The target is a transcription elongation factor from Verrucomicrobium.

Target sequence: MNKEAVIQEIIAALTAQVEAYHRAARDAYAAATDPGSRAENKYDTRSLEASYLARGQAMRVAETEEALVAYRALRCRPLEAGEPAALGALVQLTGPEGVSCYFLGPTAGGTEVQHEGREILVITPSSPLGQLLVGAKVGSQVVLPGGRSGQRSQVVAVL

Starting minibinder: SLAEKLRKEYKAKLKEFREAIEEANEIEDPEEQIERGPEIFEQQLELREIYKKIEAAFKAEAAQ

Predicted starting complex, target first:
Amino acid sequence: MNKEAVIQEIIAALTAQVEAYHRAARDAYAAATDPGSRAENKYDTRSLEASYLARGQAMRVAETEEALVAYRALRCRPLEAGEPAALGALVQLTGPEGVSCYFLGPTAGGTEVQHEGREILVITPSSPLGQLLVGAKVGSQVVLPGGRSGQRSQVVAVL
Amino acid sequence: SLAEKLRKEYKAKLKEFREAIEEANEIEDPEEQIERGPEIFEQQLELREIYKKIEAAFKAEAAQ
């Protein structure tokens, strides 16, 4: 598993999100300012609804670009054997439901990417799961969300 | 560094952009609210241009 490649997949996913939000914002703005649409019916609220959508999507563009800046500025070094998980770590666990992979990122928690056929979930250190993983080492046991009561997953890699 | 200067500029512009959106959302007259769109979209485009410069600065640093 290549941590630099995982970070590039996260950046690619966020870039795709930016482009999708931008297209939605442009489409909504065009709809809100279309003279033909606004002139057709005084009870038609499509222009106002499109205006709200346009502003919302434009804010999503800016917020996602801010996240991209954070990932571009992120300097992740290879961790030494035995180092605990912290911001910038890639953590792999095994448990009754199989392998789980997490990247401890500065922002954009909930982003999912694929790397070498595995799904990797971005989590932040401040999130409930992030708080469980920060400080964990190979061999640590944790209870993951959605697992059965009393079932534990074991950390098998911290990169 | 250039990237740090641009990040500071981005943050300042983002604050202005967020405030403009909040102000527009509080306008009661629908037509007046819609007419704020061009200004807000221009601010968003400015943010995107600053972001592109930040990306270019990081790419240049990685190539060294």

All structures and binding changes here come from a computational model assessing predicted interfaces, and none has been measured.

The I40R variant of the binder loses a great deal of predicted affinity. I40, on the binder's second helix, packs against target R55, whereas the arginine finds no stable partner. Binder Q33 and I34 also give up some of their contacts. The likely problem is that a hydrophobic neighbour for the target's arginine has become another positive charge. The starting design remains the current lead.

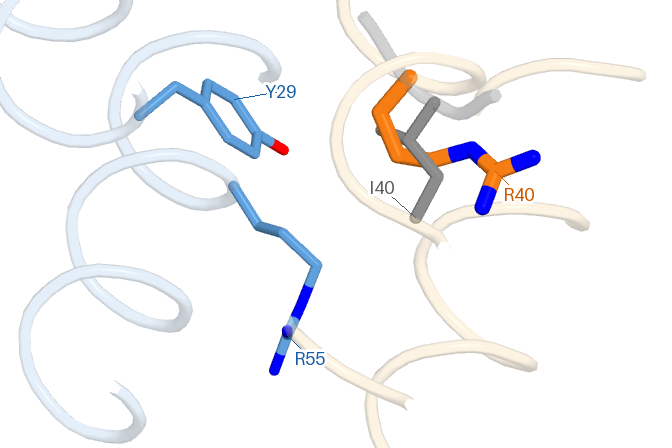
I40R near target Y29 and R55, with the old side chain in gray, the new one in orange and target residues in blue. The close-ups each come from a single predicted structure, whose polar contacts are dashed; only those that persist from model to model count as bonds in the text.

For A24E+F58V, predicted affinity is down. A24, on the first helix, rests against target R55, and glutamate fails to keep that contact despite its complementary charge. Binder N25 and Q33 lose their hydrogen bonds to R55 as well. On the second helix, F58 covers target R72 and A73, while the smaller valine only grazes R72. Either mutation could account for the drop, and neither is kept.

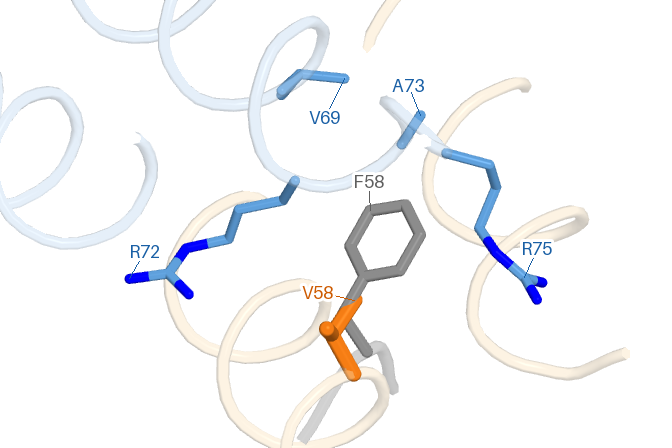
F58V with target V69, R72, A73 and R75.

With F41Y+Y51F, the model predicts a gain in binding over the current lead. Both positions are on the second helix. F41 lies against target A25, R26 and Y29, and the tyrosine retains only Y29. At 51, phenylalanine packs on target E65, L68 and V69 just as tyrosine did. Dropping a hydroxyl may suit that partly hydrophobic patch, but the contacts don't explain the gain, and the credit can't be divided. This variant becomes the current lead.

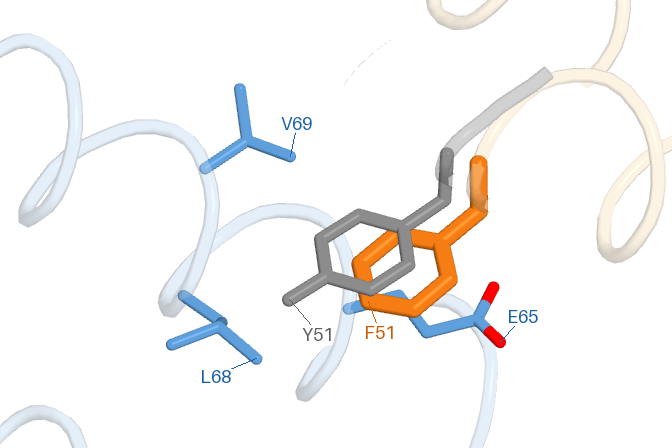
Y51F with target E65, L68 and V69.

Binding-wise, R7M+L14I is predicted to be impaired. Both mutations are on the first helix. Methionine at 7 touches target V69 as arginine did, while isoleucine at 14 keeps target E66 but trades M59 for A62. Isoleucine branches close to the backbone and may fit this spot less well than leucine, although the loss of the charge at 7 can't be ruled out as a cause. The lead keeps R7 and L14.

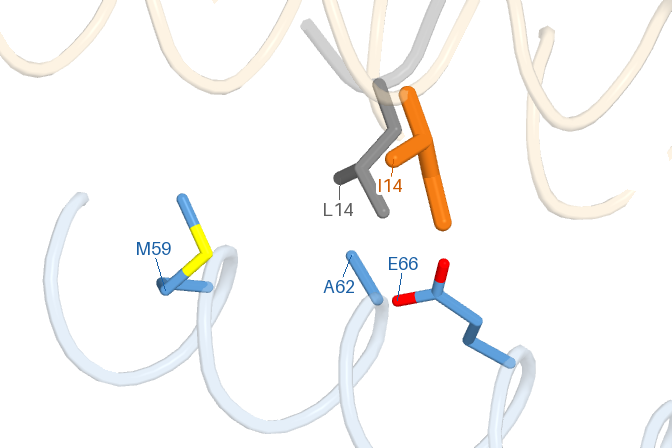
L14I with target M59, A62 and E66.

The F17Y+A24D variant suffers a large predicted loss of affinity. The model can't place this binder reliably, so there are no new contacts to read. In the lead, binder F17 sits on the nonpolar patch formed by target A58, M59 and A62, and A24 sits against target R55. Burying a hydroxyl at the first site or a carboxylate at the second could be costly, but both are guesses. The pair is dropped.

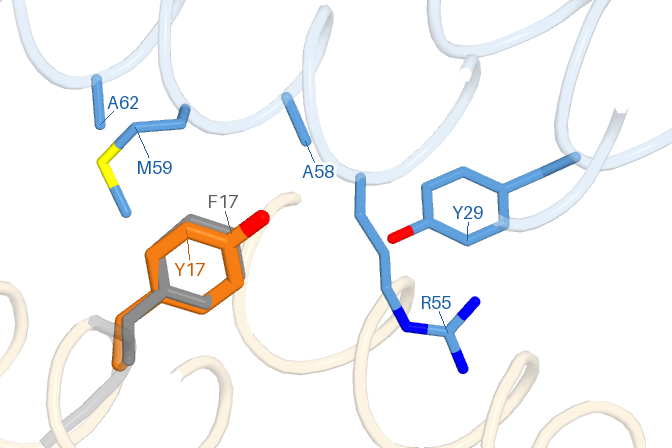
F17Y with target Y29, R55, A58, M59 and A62.

Next comes A24N+Y41F, and predicted affinity falls. Asparagine keeps alanine's packing on target R55 and adds a hydrogen bond to it, though binder I21 loses touch with that arginine. Restoring phenylalanine at 41 adds target R26 alongside Y29. So extra contacts don't guarantee a better prediction. Position 24 may prefer something small, or the hydroxyl at 41 may help, and this variant can't separate the two. A24 and Y41 stay.

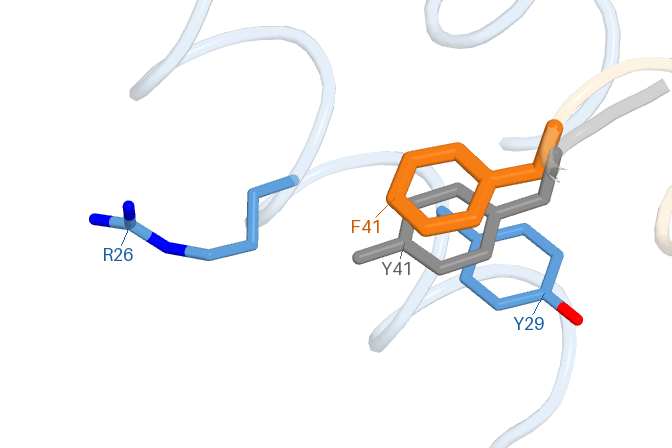
Y41F with target R26 and Y29.

For L14F+E55K, the predicted result is a large loss relative to the current lead. Phenylalanine at 14 extends leucine's contacts with target M59 and E66 to include A62 and E63. Binder E55, on the second helix, forms a salt bridge with target R72, and lysine replaces that attraction with a nearby like charge. The reversal is the more obvious suspect, but the bulkier ring may contribute. Neither is carried forward.

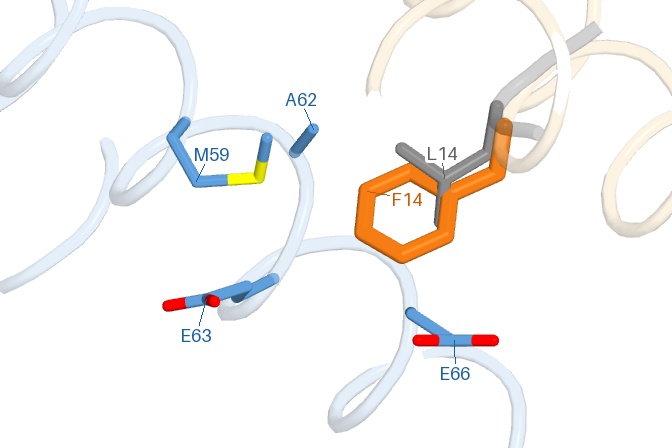
L14F with target M59, A62, E63 and E66.

Predicted binding is essentially unchanged for F58M. Methionine covers target R72 and A73 as phenylalanine does, although binder F17 slips off target A62. This end of the second helix apparently doesn't need an aromatic ring. A long hydrophobic side chain seems enough, which fits the poorer reach of valine seen earlier. With no clear gain, the lead keeps F58.

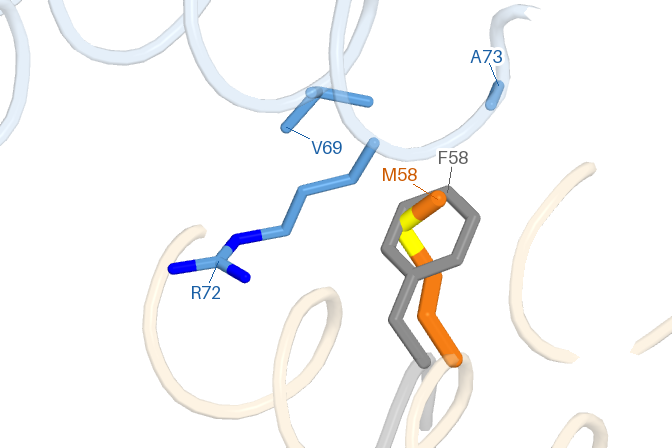
F58M with target V69, R72 and A73.

The I34A variant loses affinity in the model. I34, early in the binder's second helix, packs against target S47 and L48, and alanine makes no lasting contact with the target. No other contacts change, so the simplest inference is that the isoleucine provides useful hydrophobic packing at this edge of the interface. It stays in the lead.

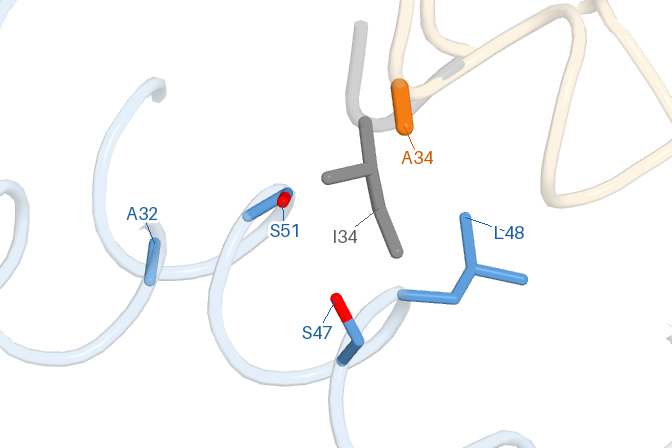
I34A with target A32, S47, L48 and S51.

Predicted affinity also goes down for I34V+L47F. Valine still reaches target S47 and L48, though with one carbon fewer. Binder L47, midway along the second helix, only brushes target A62 and E65, and phenylalanine packs properly on A62. The contacts alone don't account for the loss. Thinner packing at 34 would fit the alanine result, but crowding at 47 is possible too. Both mutations are discarded.

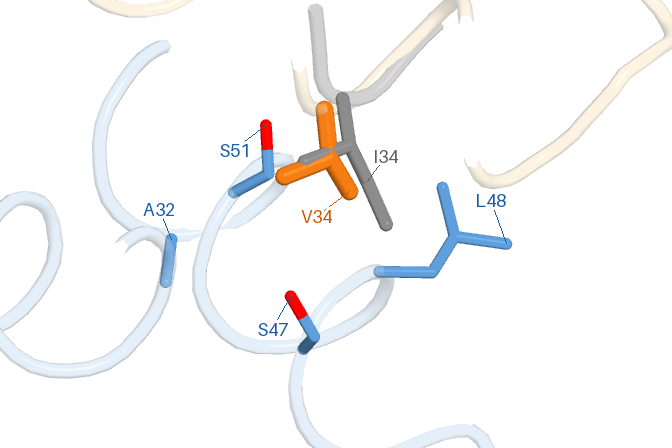
I34V with target A32, S47, L48 and S51.

Against the current lead, Q33M+F51M is predicted to bind far more weakly, and the model finds no trustworthy arrangement for the complex. In the lead, binder Q33 packs on target L48 and R55 and hydrogen-bonds to R55, a job that methionine is poorly equipped for. At 51, a flexible chain replaces the rigid ring lying on target E65, L68 and V69. Either could unsettle the second helix's fit, and neither is adopted.

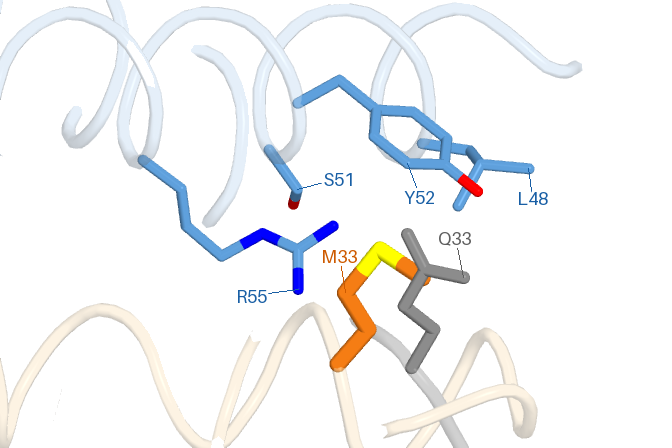
Q33M with target L48, S51, Y52 and R55.

Binding-wise, N25Q is heavily impaired in the prediction. N25, near the end of the binder's first helix, packs on target Y52 and hydrogen-bonds to R55. Glutamine offers the same amide one methylene further out, yet it makes only glancing contact with R55, and neighbouring binder A24 loses its packing there too. The site seems to need the amide at just the right distance, so N25 stays.

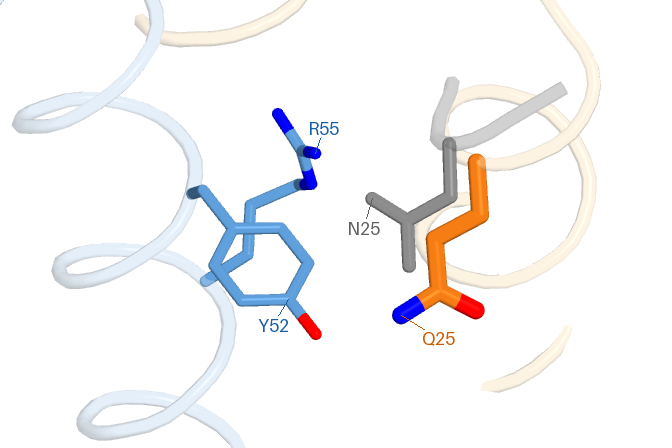
N25Q with target Y52 and R55.

The I54V variant roughly keeps its predicted affinity. Both side chains pack on target V69 from the second helix, so the extra carbon appears dispensable here. Elsewhere, binder Y10 shifts a hydrogen bond from target E65 to the backbone of E66, and binder K59 comes close to the like-charged target R72, with no evident net effect. The lead retains I54.

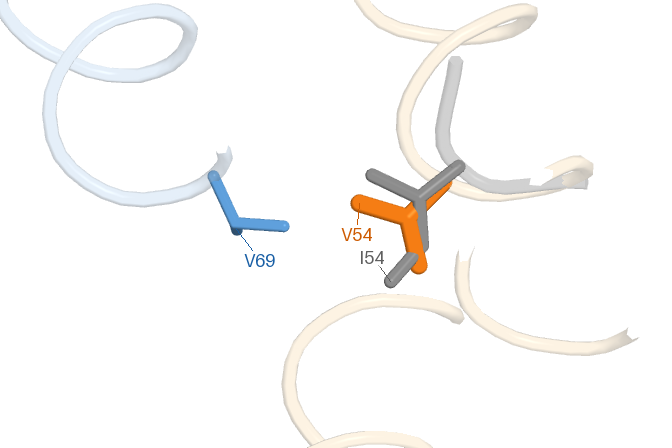
I54V with target V69.

For R48K, predicted affinity is sharply down. In the current lead, binder R48 packs against target H22 from the middle of the second helix. Lysine keeps that packing and even adds a hydrogen bond to H22, so these contacts leave the loss unexplained. In the starting design, R48 also forms salt bridges with target E19 and E65, which hints that arginine's longer reach and broad guanidinium group suit this acidic neighbourhood. R48 stays.

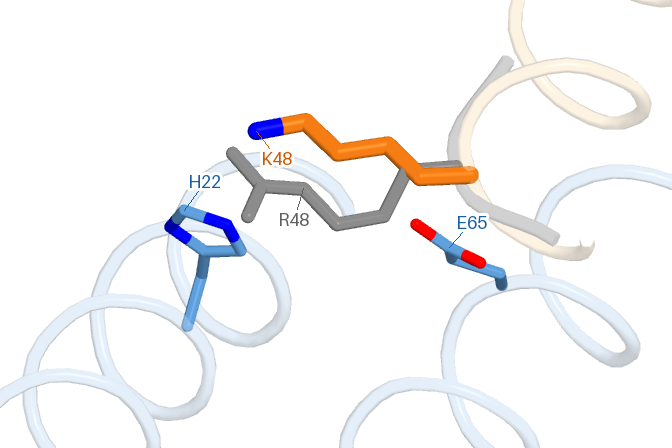
R48K with target H22 and E65.

With R18H+E55Q, the computed result is a large loss of binding relative to the current lead. Histidine at 18, on the first helix, packs on target M59 as arginine does. Glutamine at 55 still packs on target R72, but a neutral hydrogen bond replaces the salt bridge. Together with the E55K variant, this suggests that the negative charge matters. However, neither tests position 55 alone, and histidine also gives up most of arginine's charge near acidic target residues. The lead is unchanged.

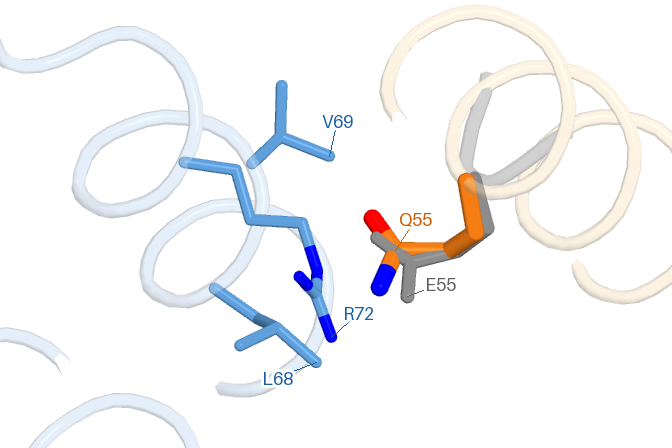
E55Q with target L68, V69 and R72.

Binding-wise, R7A is predicted to be about the same as the current lead. R7, near the start of the binder's first helix, packs on target V69, and alanine hardly reaches it. That contact therefore looks peripheral. It also makes L14I the likelier cause of the earlier R7M+L14I loss, though methionine at 7 is never tested alone. The lead keeps its arginine.

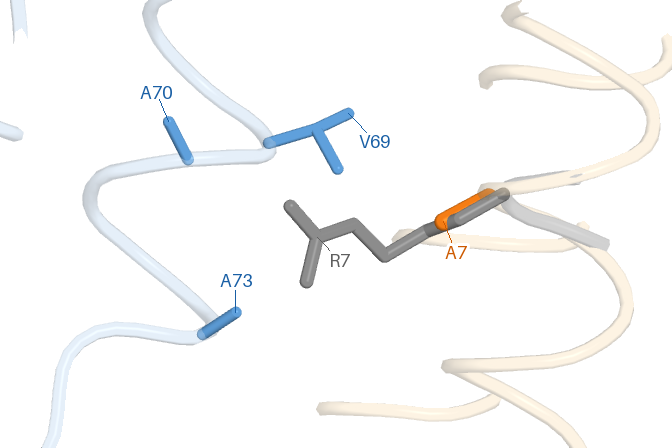
R7A with target V69, A70 and A73.

The I21Y variant gains predicted affinity. Tyrosine packs on target R55 and M59, the same partners isoleucine has, but its broad ring plausibly covers the arginine and methionine better. The rest of the first helix adjusts as well. Binder R18 leaves target M59 and forms a salt bridge with E66, while binder Y10 swaps its hydrogen bonds to target A62 and E65 for one to the E66 backbone, plus packing on V69. The R18 bridge also appears in several losing variants, so it is unlikely to be the whole explanation. I21Y joins the current lead.

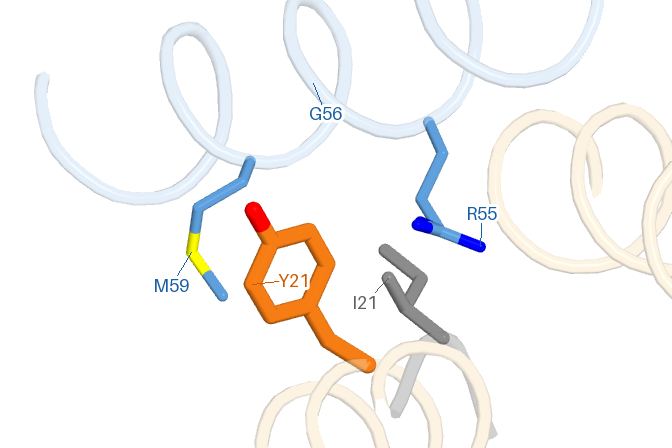
I21Y with target R55, G56 and M59.

For F51S, predicted affinity drops. Serine hydrogen-bonds to target E65 but gives up the ring's packing on E65, L68 and V69. A small polar contact is apparently a poor trade for covering this hydrophobic surface. That is consistent with tyrosine and phenylalanine both serving here, so the lead keeps F51.

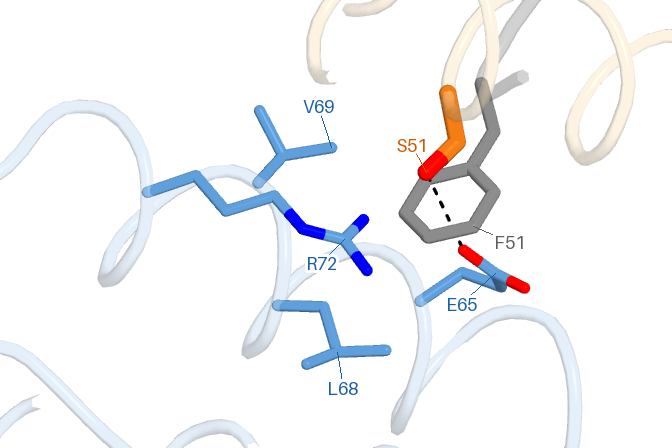
F51S with target E65, L68, V69 and R72.

G37N is predicted to bind far less well than the current lead. G37, on the second helix, comes close enough to hydrogen-bond to target S51 through its backbone. Asparagine bonds to both S51 and R55, but the backbone hydrogen bonds from binder Q33 to target S51 and from binder A24 to target R55 disappear. The added side chain probably intrudes where the chains need to approach closely. Glycine stays.

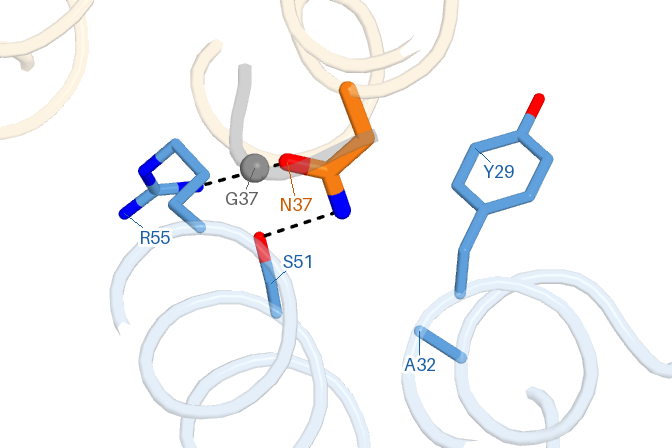
G37N with target Y29, A32, S51 and R55.

The best design overall is the starting binder with I21Y+F41Y+Y51F. It is predicted to bind far better than the start, and its interface is modelled with confidence.

Final sequence: SLAEKLRKEYKAKLKEFREAYEEANEIEDPEEQIERGPEIYEQQLELREIFKKIEAAFKAEAAQ

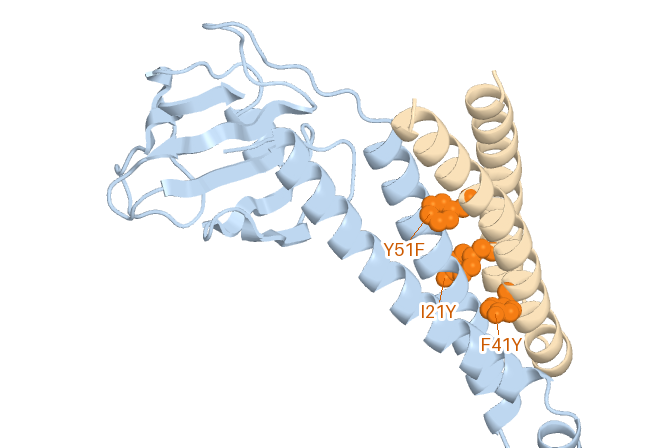
The whole final complex, with the target in pale blue, the binder in pale orange and the side chains that differ from the start as orange spheres.

Against this target, the predictions favor a closely fitted set of side chains around target R55 and S51. On the binder, that means an aromatic Y21 over R55 and M59, the short amide of N25, hydrophobic I40 and no side chain at G37, with I34 reaching target S47 and L48. Keeping A24 small and Q33 polar also looks sensible, although both are changed only alongside other mutations.

Further along, the predictions favor rings on the target's nonpolar patches: binder F17 on A58, M59 and A62, Y41 on A25, R26 and Y29, and F51 on E65, L68 and V69. Of these, only the ring at 51 is tested alone. Leucine is the safest choice at 14. Charges should complement the target, with binder R48 between target E19 and E65, and probably binder E55 facing R72 and R18 facing E66. There is more freedom toward the edge, where binder position 7 tolerates alanine, 54 valine and 58 methionine.

The changes to avoid, by these predictions, are a positive charge at binder 40 or 55, extra length at 25, added bulk at 37, lysine in place of R48, and small side chains at 34 or 51. A new hydrogen bond is not enough to justify a mutation here, since several variants gain one and are still predicted to bind more weakly.